# Side chains at a nanobody interface with a UPF0235 protein

The target was the UPF0235 protein ENS97_04660 from Limisphaerales, or possibly one domain of it.

Target sequence: MRPTGQASKSQPPLPPFIHSHPEGVLLNIKVQPRASRCGIDGVLGEELKIRVTAPPVDSAANQAVVELLSDYLDCPKNALAILRGQTAKHKVILVRGHSVSEVWNHLKAVL

Starting nanobody (VHH): DVQLQASGGGSVQAGGSLRLSCVASQNISRFLGIGWYRQVPGSQRERVALIRGSRITYAGSVEGRFTISRDNAKNSIYLQMNNLKPEDSAVYYCRAIFREFYWGQGTQVTVSS

Predicted structure:
């Protein structure tokens, strides 16, 4: 068995909040509701921090997250699903039918 | 911070034309997206036209009649609106997508029969 000496030399690592998934891409996010403006705050640990103006009522905040990501990723809202954290600030979002490189290209432009 | 100033609205008879302008306080080539939205009272804002990189998209209701363009040297985008109809009457907003969502002040377009 040959050693794995070709690893990582020429490839920058993906950010820790993006992971591949059989149906698309997973995003680990942390949501700040009641912000003054919607936007992307940056990366903290292994999460993408985002701000929404919606109040911390579960359905309103979740709708705002989906709308924000739809705009940044230029994808329809129905391509987005909240897989975990329906009632929590820490959420896992599935972006269906897109590649990691497509999602990262949209997000890195504002990070 | 990004500031957007929209202008060029007014009143025109059906079949007429107007050209909207939006000037940004920053280099617009840095934005992820920039474009035009409109809102009729009591309704949600709707996307009219959007530039994302080299790609331009239009709402179906305006395709063929409206043309978005940009001038990077002037940090401006424009919306040429031809063959205007009464249903095009709305407040028009320019919008930038960058680290945050930025909106300009609206400019009123009124199309009379």
């Amino acid at each position: 068995m040959r050693p794995t000496g070709q690893a990582s030399k020429s490839q920058p690592p993906l950010p820790p909040f993006i992971h591949s998934h059989p149906e698309g891409v997973l995003l680990n996010i942390k949501v700040q509701p009641r912000a003054s403006r919607c936007g992307i705050d940056g990366v903290l640990g292994e999460e993408l921090k985002i701000r929404v103006t919606a109040p911390p009522v579960d359905s309103a905040a979740n709708q705002a997250v989906v709308e924000l990501l739809s705009d940044y990723l230029d994808c329809p809202k129905n391509a987005l699903a909240i897989l975990r954290g329906q009632t929590a600030k820490h959420k896992v979002i599935l972006v269906r039918g897109h590649s990691v490189s497509e999602v990262w290209n949209h997000l890195k432009a504002v990070l | 911070d990004v500031q957007l100033q929209a202008s060029g609205g007014g009143s025109v008879q059906a079949g007429g034309s107007l050209r909207l302008s939006c000037v940004a306080s920053q280099n617009i080539s840095r934005f992820l997206g920039i474009g035009w939205y409109r809102q009729v009272p009591g309704s949600q804002r709707e996307r009219v036209a959007l530039i994302r990189g080299s790609r331009i998209t239009y709402a179906g209701s305006v395709e063929g009649r409206f043309t978005i363009s940009r001038d990077n040297a002037k940090n401006s985008i424009y919306l040429q609106m031809n063959n205007l109809k009464p249903e095009d009457s709305a407040v028009y907003y320019c919008r930038a997508i960058f680290r945050e969502f930025y909106w300009g002040q609206g400019t009123q377009v009124t199309v009379s029969s």

The site had two main parts. One ran from the target's loop residues R37 and C38 into a strand spanning G39 to G42, with R51 nearby. The other was largely helical, offering L68, Y72, H106 and V110 alongside the acidic D71 and D74. The binder's CDR3 initially reached both parts, while CDR1 and CDR2 met the helical one.

All structures and binding effects described here were inferred by computation, not observed in experiments. Residues are numbered sequentially along each chain, without an antibody numbering scheme. Every substitution was in the binder, and each mutant was built on and compared with the running best, initially the starting design.

## 1. R52K/R99T

R52K/R99T was predicted to bind much more weakly. In CDR2, lysine kept arginine's hydrogen bonds to the backbone of target D71 and Y72 but lost the one to H106, perhaps because an amine spans fewer partners than a guanidinium group. In CDR3, T99 preserved the backbone bonds to target I40 and Y72 but no longer reached V110.

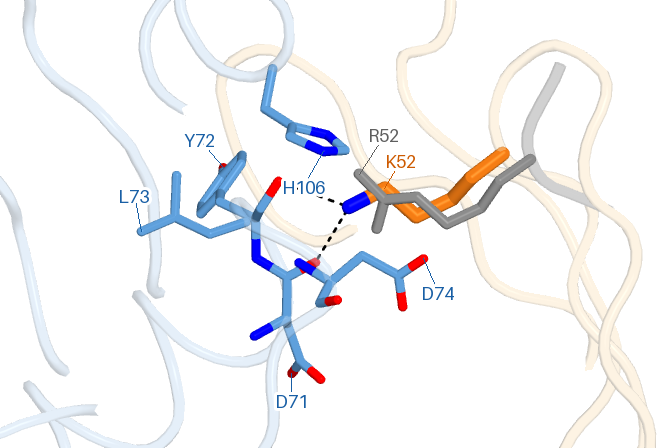
R52K near target D71, Y72, D74 and H106, with the old side chain gray, the new one orange and target residues blue. In every panel, a dashed line is a polar contact in that particular model; the description keeps to bonds found in a majority of the models.

## 2. R52N/E100Q

The calculation strongly disfavored R52N/E100Q. The shorter N52 still bonded to the backbone of target D71 but gave up Y72 and H106. In CDR3, neutral Q100 lost glutamate's salt bridge with target R37 and its contact with G39. Either set of losses could have contributed.

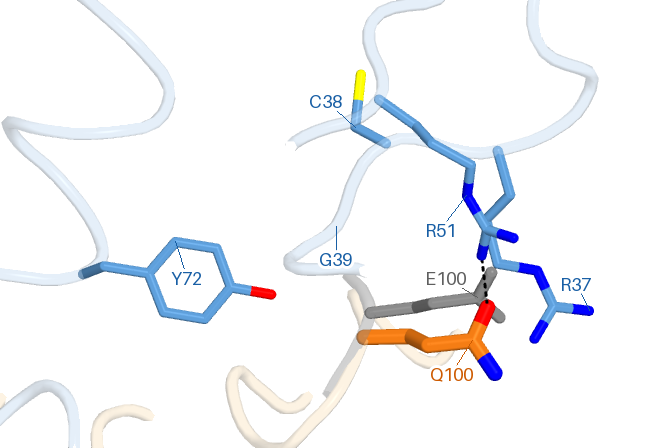
E100Q beside target R37, C38, G39 and R51.

## 3. L32M/R55I

L32M/R55I was predicted to bind far more weakly. L32 in CDR1 had rested against target Y72 and V110, and R55 in CDR2 had formed a salt bridge with target D74. Isoleucine cannot pair with an acid, but the mutant could not be placed reliably, so its new contacts were unknown.

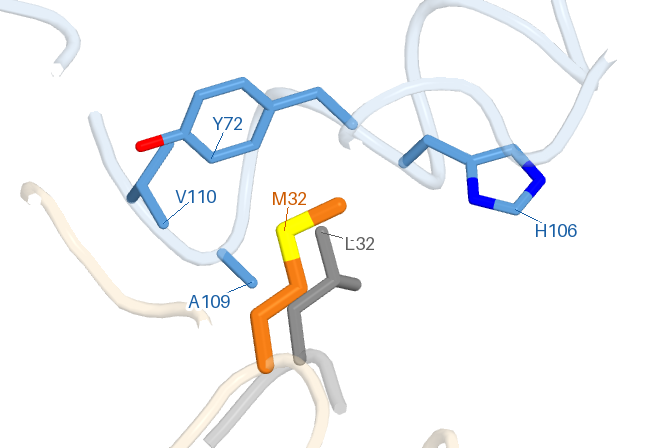
L32M near target Y72, H106, A109 and V110.

## 4. R52H/Y102W

For R52H/Y102W, predicted binding was much weaker, and no dependable binding geometry emerged. Y102 in CDR3 had only grazed target R37, whereas R52 had linked target D71, Y72 and H106. The shorter, mostly neutral histidine was therefore the likelier cause, though it was not tested alone.

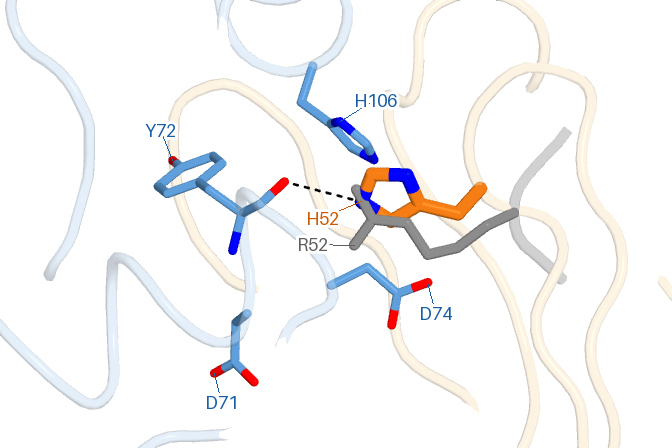
R52H among target D71, Y72, D74 and H106.

## 5. R55H/R95H

R55H/R95H was disfavored by the calculation. H55 replaced the salt bridge to target D74 with a hydrogen bond, and H95 in CDR3 lost arginine's salt bridge to target D71 without finding another partner. Binder E100 gained contact with target R51, but this apparently did not offset removing positive charge opposite the acids.

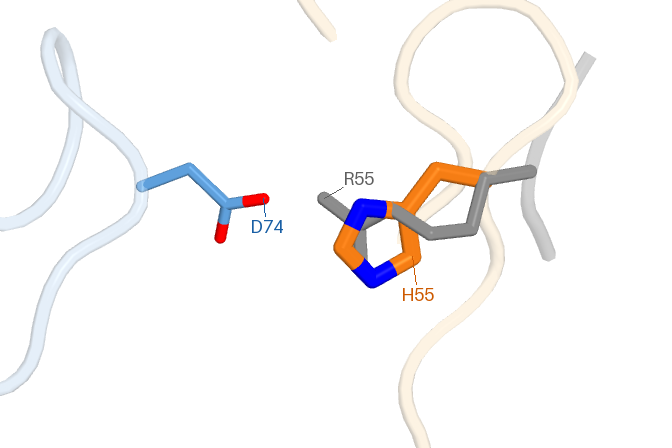
R55H facing target D74.

## 6. F98I/F101L

F98I/F101L was predicted to bind much more weakly. Within CDR3, F98 had touched target V110, while F101 had lain against target C38, L68, D71 and Y72. Smaller aliphatic side chains may have filled these surfaces poorly, although the modelled complex was too uncertain to show it.

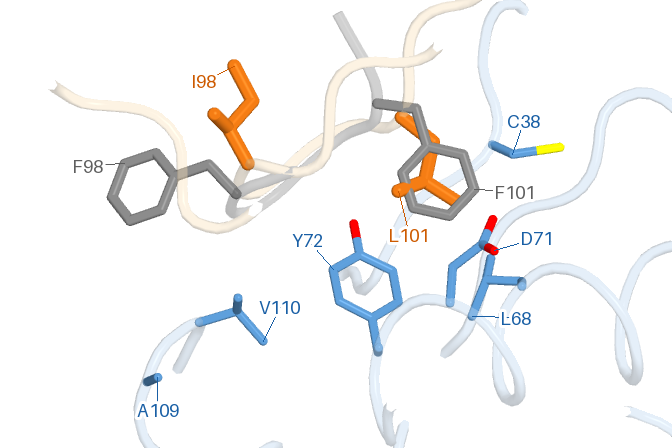
F101L and F98I with target C38, L68, D71, Y72 and V110.

## 7. R99I/E100L

With R99I/E100L, the nanobody was predicted to bind more weakly. I99 retained the backbone bonds to target I40 and Y72 but lost contact with V110. L100 still lay against target R37 and G39, without the salt bridge. Adding hydrophobic character had brought no new partners.

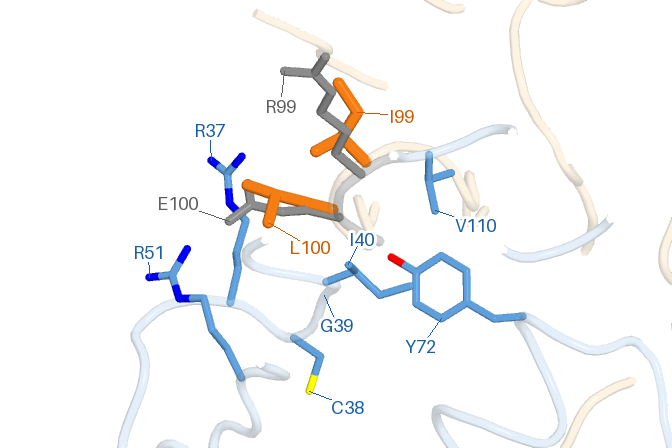
E100L and R99I near target R37, G39, I40, Y72 and V110.

## 8. F98Y/F101N

F98Y/F101N was heavily disfavored by the calculation, which left its placement unresolved. Tyrosine added a hydroxyl to the ring that had met target V110. Asparagine replaced the ring beside target L68 and Y72 with a small polar amide, plausibly a poor match for that greasy surface.

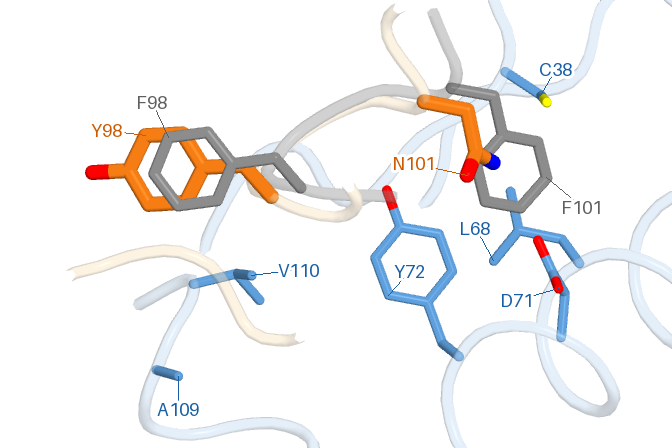
F101N and F98Y with target C38, L68, Y72 and V110.

## 9. R52G/F101L

R52G/F101L was predicted to bind far more weakly. Glycine removed the side chain that had bonded to target D71, Y72 and H106, and leucine removed the ring beside target C38 and L68. With both positions altered and no trustworthy model of the complex, their effects could not be separated.

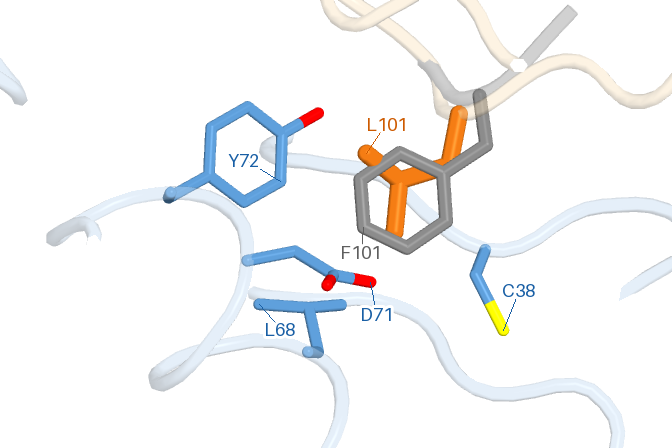
F101L beside target C38, L68, D71 and Y72.

## 10. R99P/Y102R

The calculation strongly disfavored R99P/Y102R. P99 kept the contacts with target I40, Y72 and V110, and R102 leaned more fully on target R37. Elsewhere, binder I97 gained target D71, but binder L32 lost Y72 and binder F101 lost both D71 and Y72. Proline's rigidity, or placing like charges together, may have shifted the loops.

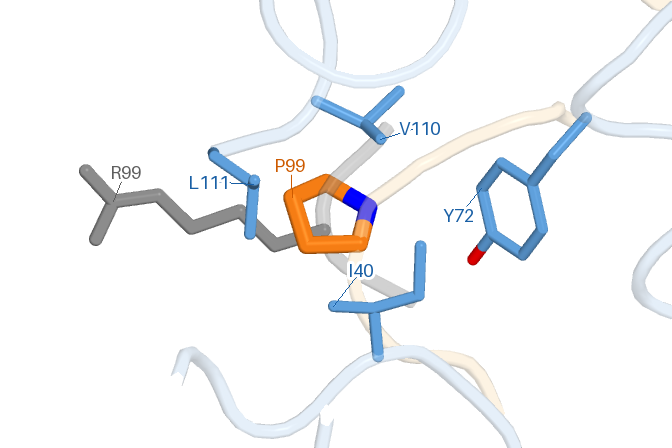
R99P near target I40, Y72 and V110.

## 11. R52K/R55K

R52K/R55K was predicted to bind much more weakly. K55 maintained the salt bridge with target D74, and binder E100 gained target R51, but K52 again lacked the bond to target H106. Since both substitutions conserved charge, arginine's reach and hydrogen-bonding geometry probably mattered too.

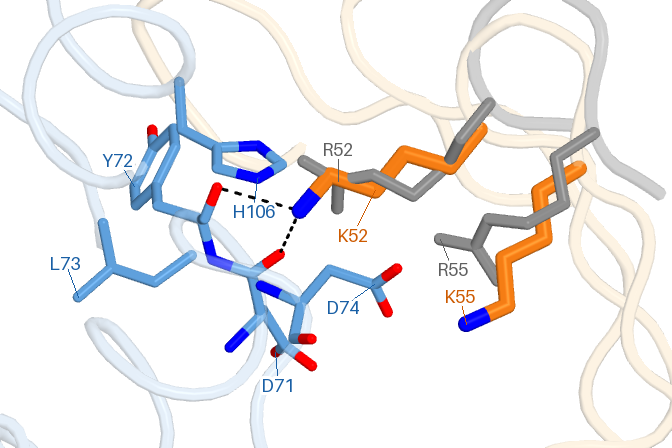
R52K and R55K with target D71, Y72, D74 and H106.

## 12. I97N/F101M

I97N/F101M was disfavored by the calculation. In CDR3, N97 only brushed target Y72, against which isoleucine had nestled. M101 kept its backbone bond to target C38 and touched L68, D71 and Y72, but lost side-chain packing with C38. The looser nonpolar fit seemingly outweighed new bonds from binder R99 to the backbone of target D41 and V110, and contact between binder E100 and target R51.

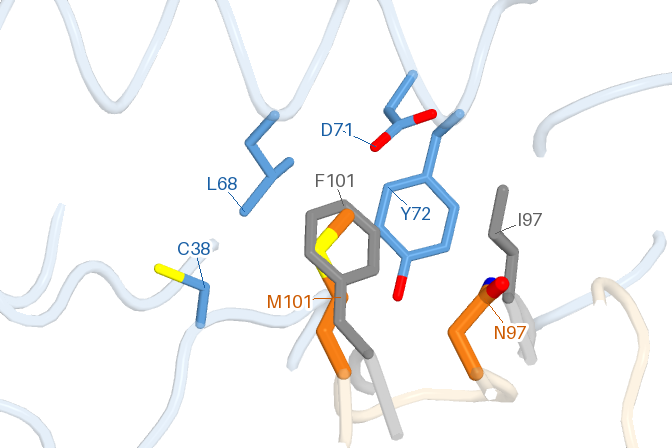
F101M and I97N beside target C38, L68, D71 and Y72.

## 13. R95L/R99L

For R95L/R99L, much weaker binding was predicted, with no well-defined complex. Leucine could not reproduce the salt bridge from R95 to target D71, and was shorter than the R99 side chain that had reached target V110. As in mutant 5, an uncompensated target acid was a possible cause.

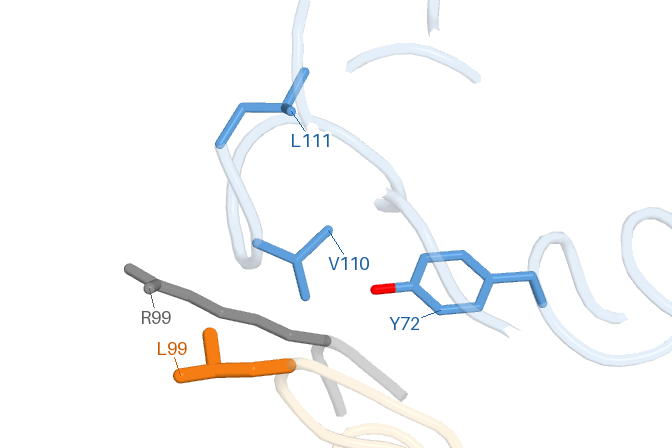
R99L near target Y72, V110 and L111.

## 14. R55L/F98L

R55L/F98L was predicted to bind far more weakly. It removed a charged partner of target D74 and the ring next to target V110, and its position on the target was uncertain. The result echoed mutant 3, which also made binder position 55 hydrophobic.

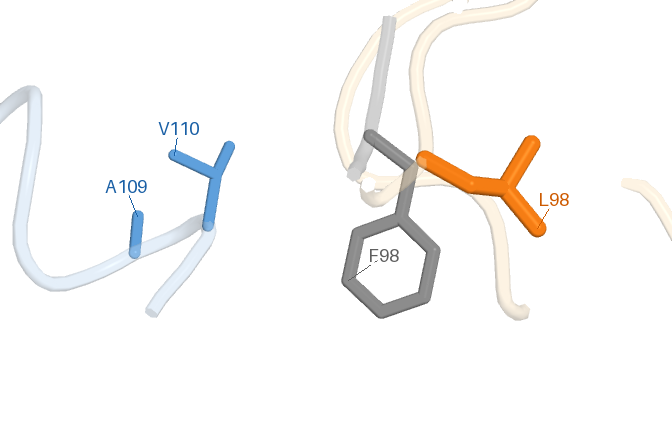
F98L beside target A109 and V110.

## 15. R30S/E100W

R30S/E100W was predicted to bind more tightly and became the running best. Position 30 in CDR1 had no lasting target contact before or after. W100 gave up the salt bridge with target R37 but spread across R37, C38, G39, D41 and R51, while binder R99 gained hydrogen bonds to the backbone of target I40 and D41.

A broad indole can cover a strand at a glycine and lie against arginine side chains. That may explain the contrast with the smaller Q100 and L100, although R30S could have contributed indirectly.

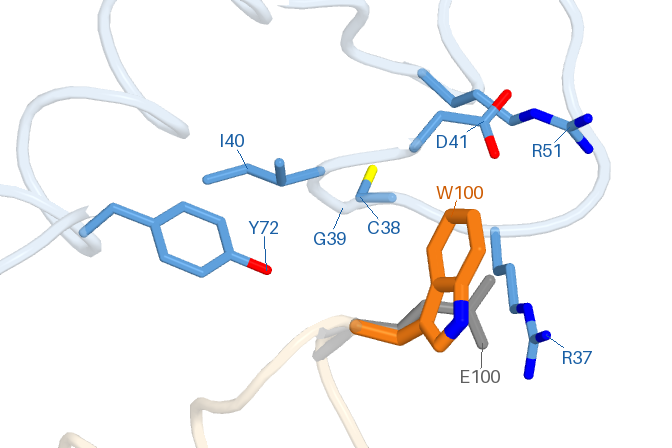
E100W against target R37, C38, G39, D41 and R51.

## 16. F98G/F101W

The calculation favored F98G/F101W, making it the running best, with R30S/E100W carried forward. G98 lost contact with target V110 but kept the backbone bond to Y72. W101 preserved phenylalanine's contacts, reached target E67 and added a hydrogen bond to D71. The larger ring may have helped, or glycine may have let the loop settle more comfortably.

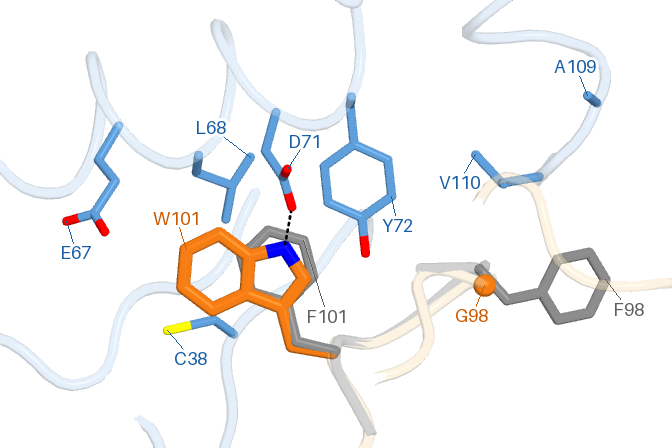
F101W and F98G with target C38, E67, L68, D71, Y72 and V110.

## 17. R99Y/W101D

R99Y/W101D was predicted to bind much more weakly and could not be positioned with confidence. Tyrosine lacked the guanidinium suited to bonding with the backbone of target I40 and D41. Aspartate put a negative charge where tryptophan had met target L68, Y72 and the acidic E67 and D71, probably costing packing and adding repulsion.

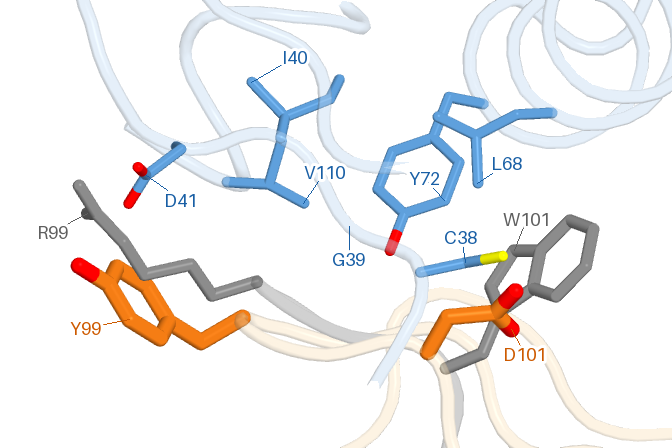
W101D and R99Y near target I40, D41, L68 and Y72.

## 18. I97H/W101R

I97H/W101R was strongly disfavored by the calculation, and its contacts remained uncertain. I97 had lain against target D71 and Y72, and W101 against the surface around target L68. Despite the nearby acids, this patch seemed to prefer nonpolar bulk to polar or positive side chains.

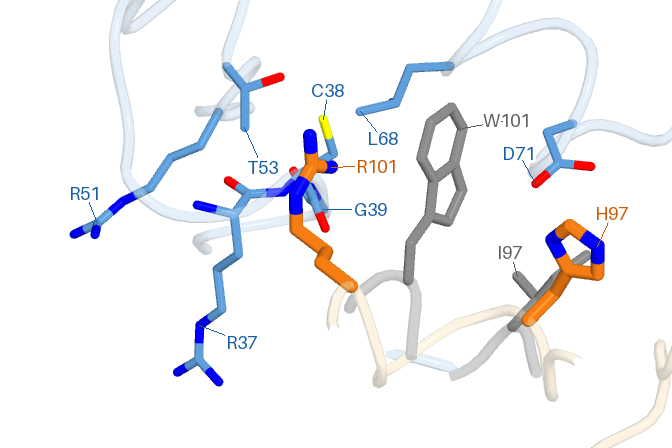
W101R and I97H, laid onto the earlier design's pose, with target R37, C38, L68 and D71.

## 19. G33D/W101F

G33D/W101F was predicted to bind more tightly and became the running best. In CDR1, D33 made only glancing contact with target D71, where glycine had made no steady contact. Restoring F101 kept the contacts with target C38, L68, D71 and Y72 but gave up E67 and the hydrogen bond to D71. These contacts did not explain the gain, but they suggested that tryptophan's extra interactions were dispensable.

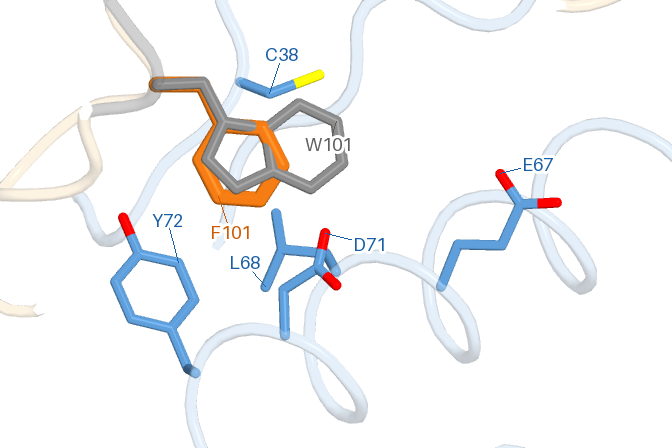
W101F beside target C38, E67, L68, D71 and Y72.

## What this target wants from a binder

Mutant 19 was the overall best, differing from the start by R30S/G33D/F98G/E100W. It was predicted to bind much more tightly than the starting design, with a confidently modelled interface.

Final sequence: DVQLQASGGGSVQAGGSLRLSCVASQNISSFLDIGWYRQVPGSQRERVALIRGSRITYAGSVEGRFTISRDNAKNSIYLQMNNLKPEDSAVYYCRAIGRWFYWGQGTQVTVSS

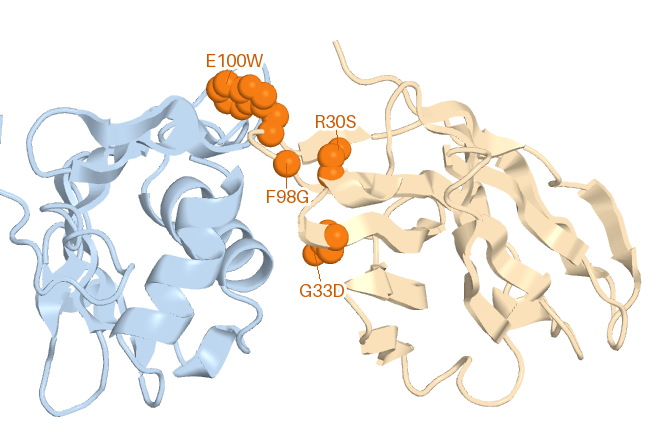
The final complex, with the target pale blue, the binder pale orange and side chains that differ from the start as orange spheres.

Because substitutions came in pairs, each positional preference was an inference. Along the target's loop and strand, the predictions favored a broad aromatic at binder position 100, covering target R37, C38, G39, D41 and R51, and arginine at 99, bonding to the backbone of target I40 and D41. Binder D1 also retained its salt bridge with target R37.

Around target L68 and Y72, they favored phenylalanine or tryptophan at binder position 101, supported by the nonpolar binder residues L32 and I97. Binder position 98 bonded to target Y72 through its backbone and could be glycine. The roles of binder S30 and D33 remained unexplained.

At the acidic patch, the predictions favored keeping the binder's arginines: R52 for target D71, Y72, D74 and H106, R55 for target D74, and R95 for target D71. They argued against replacing these arginines, even with lysine in CDR2, against proline at binder position 99, and against aliphatic, polar or charged side chains in place of the aromatic ring at 101.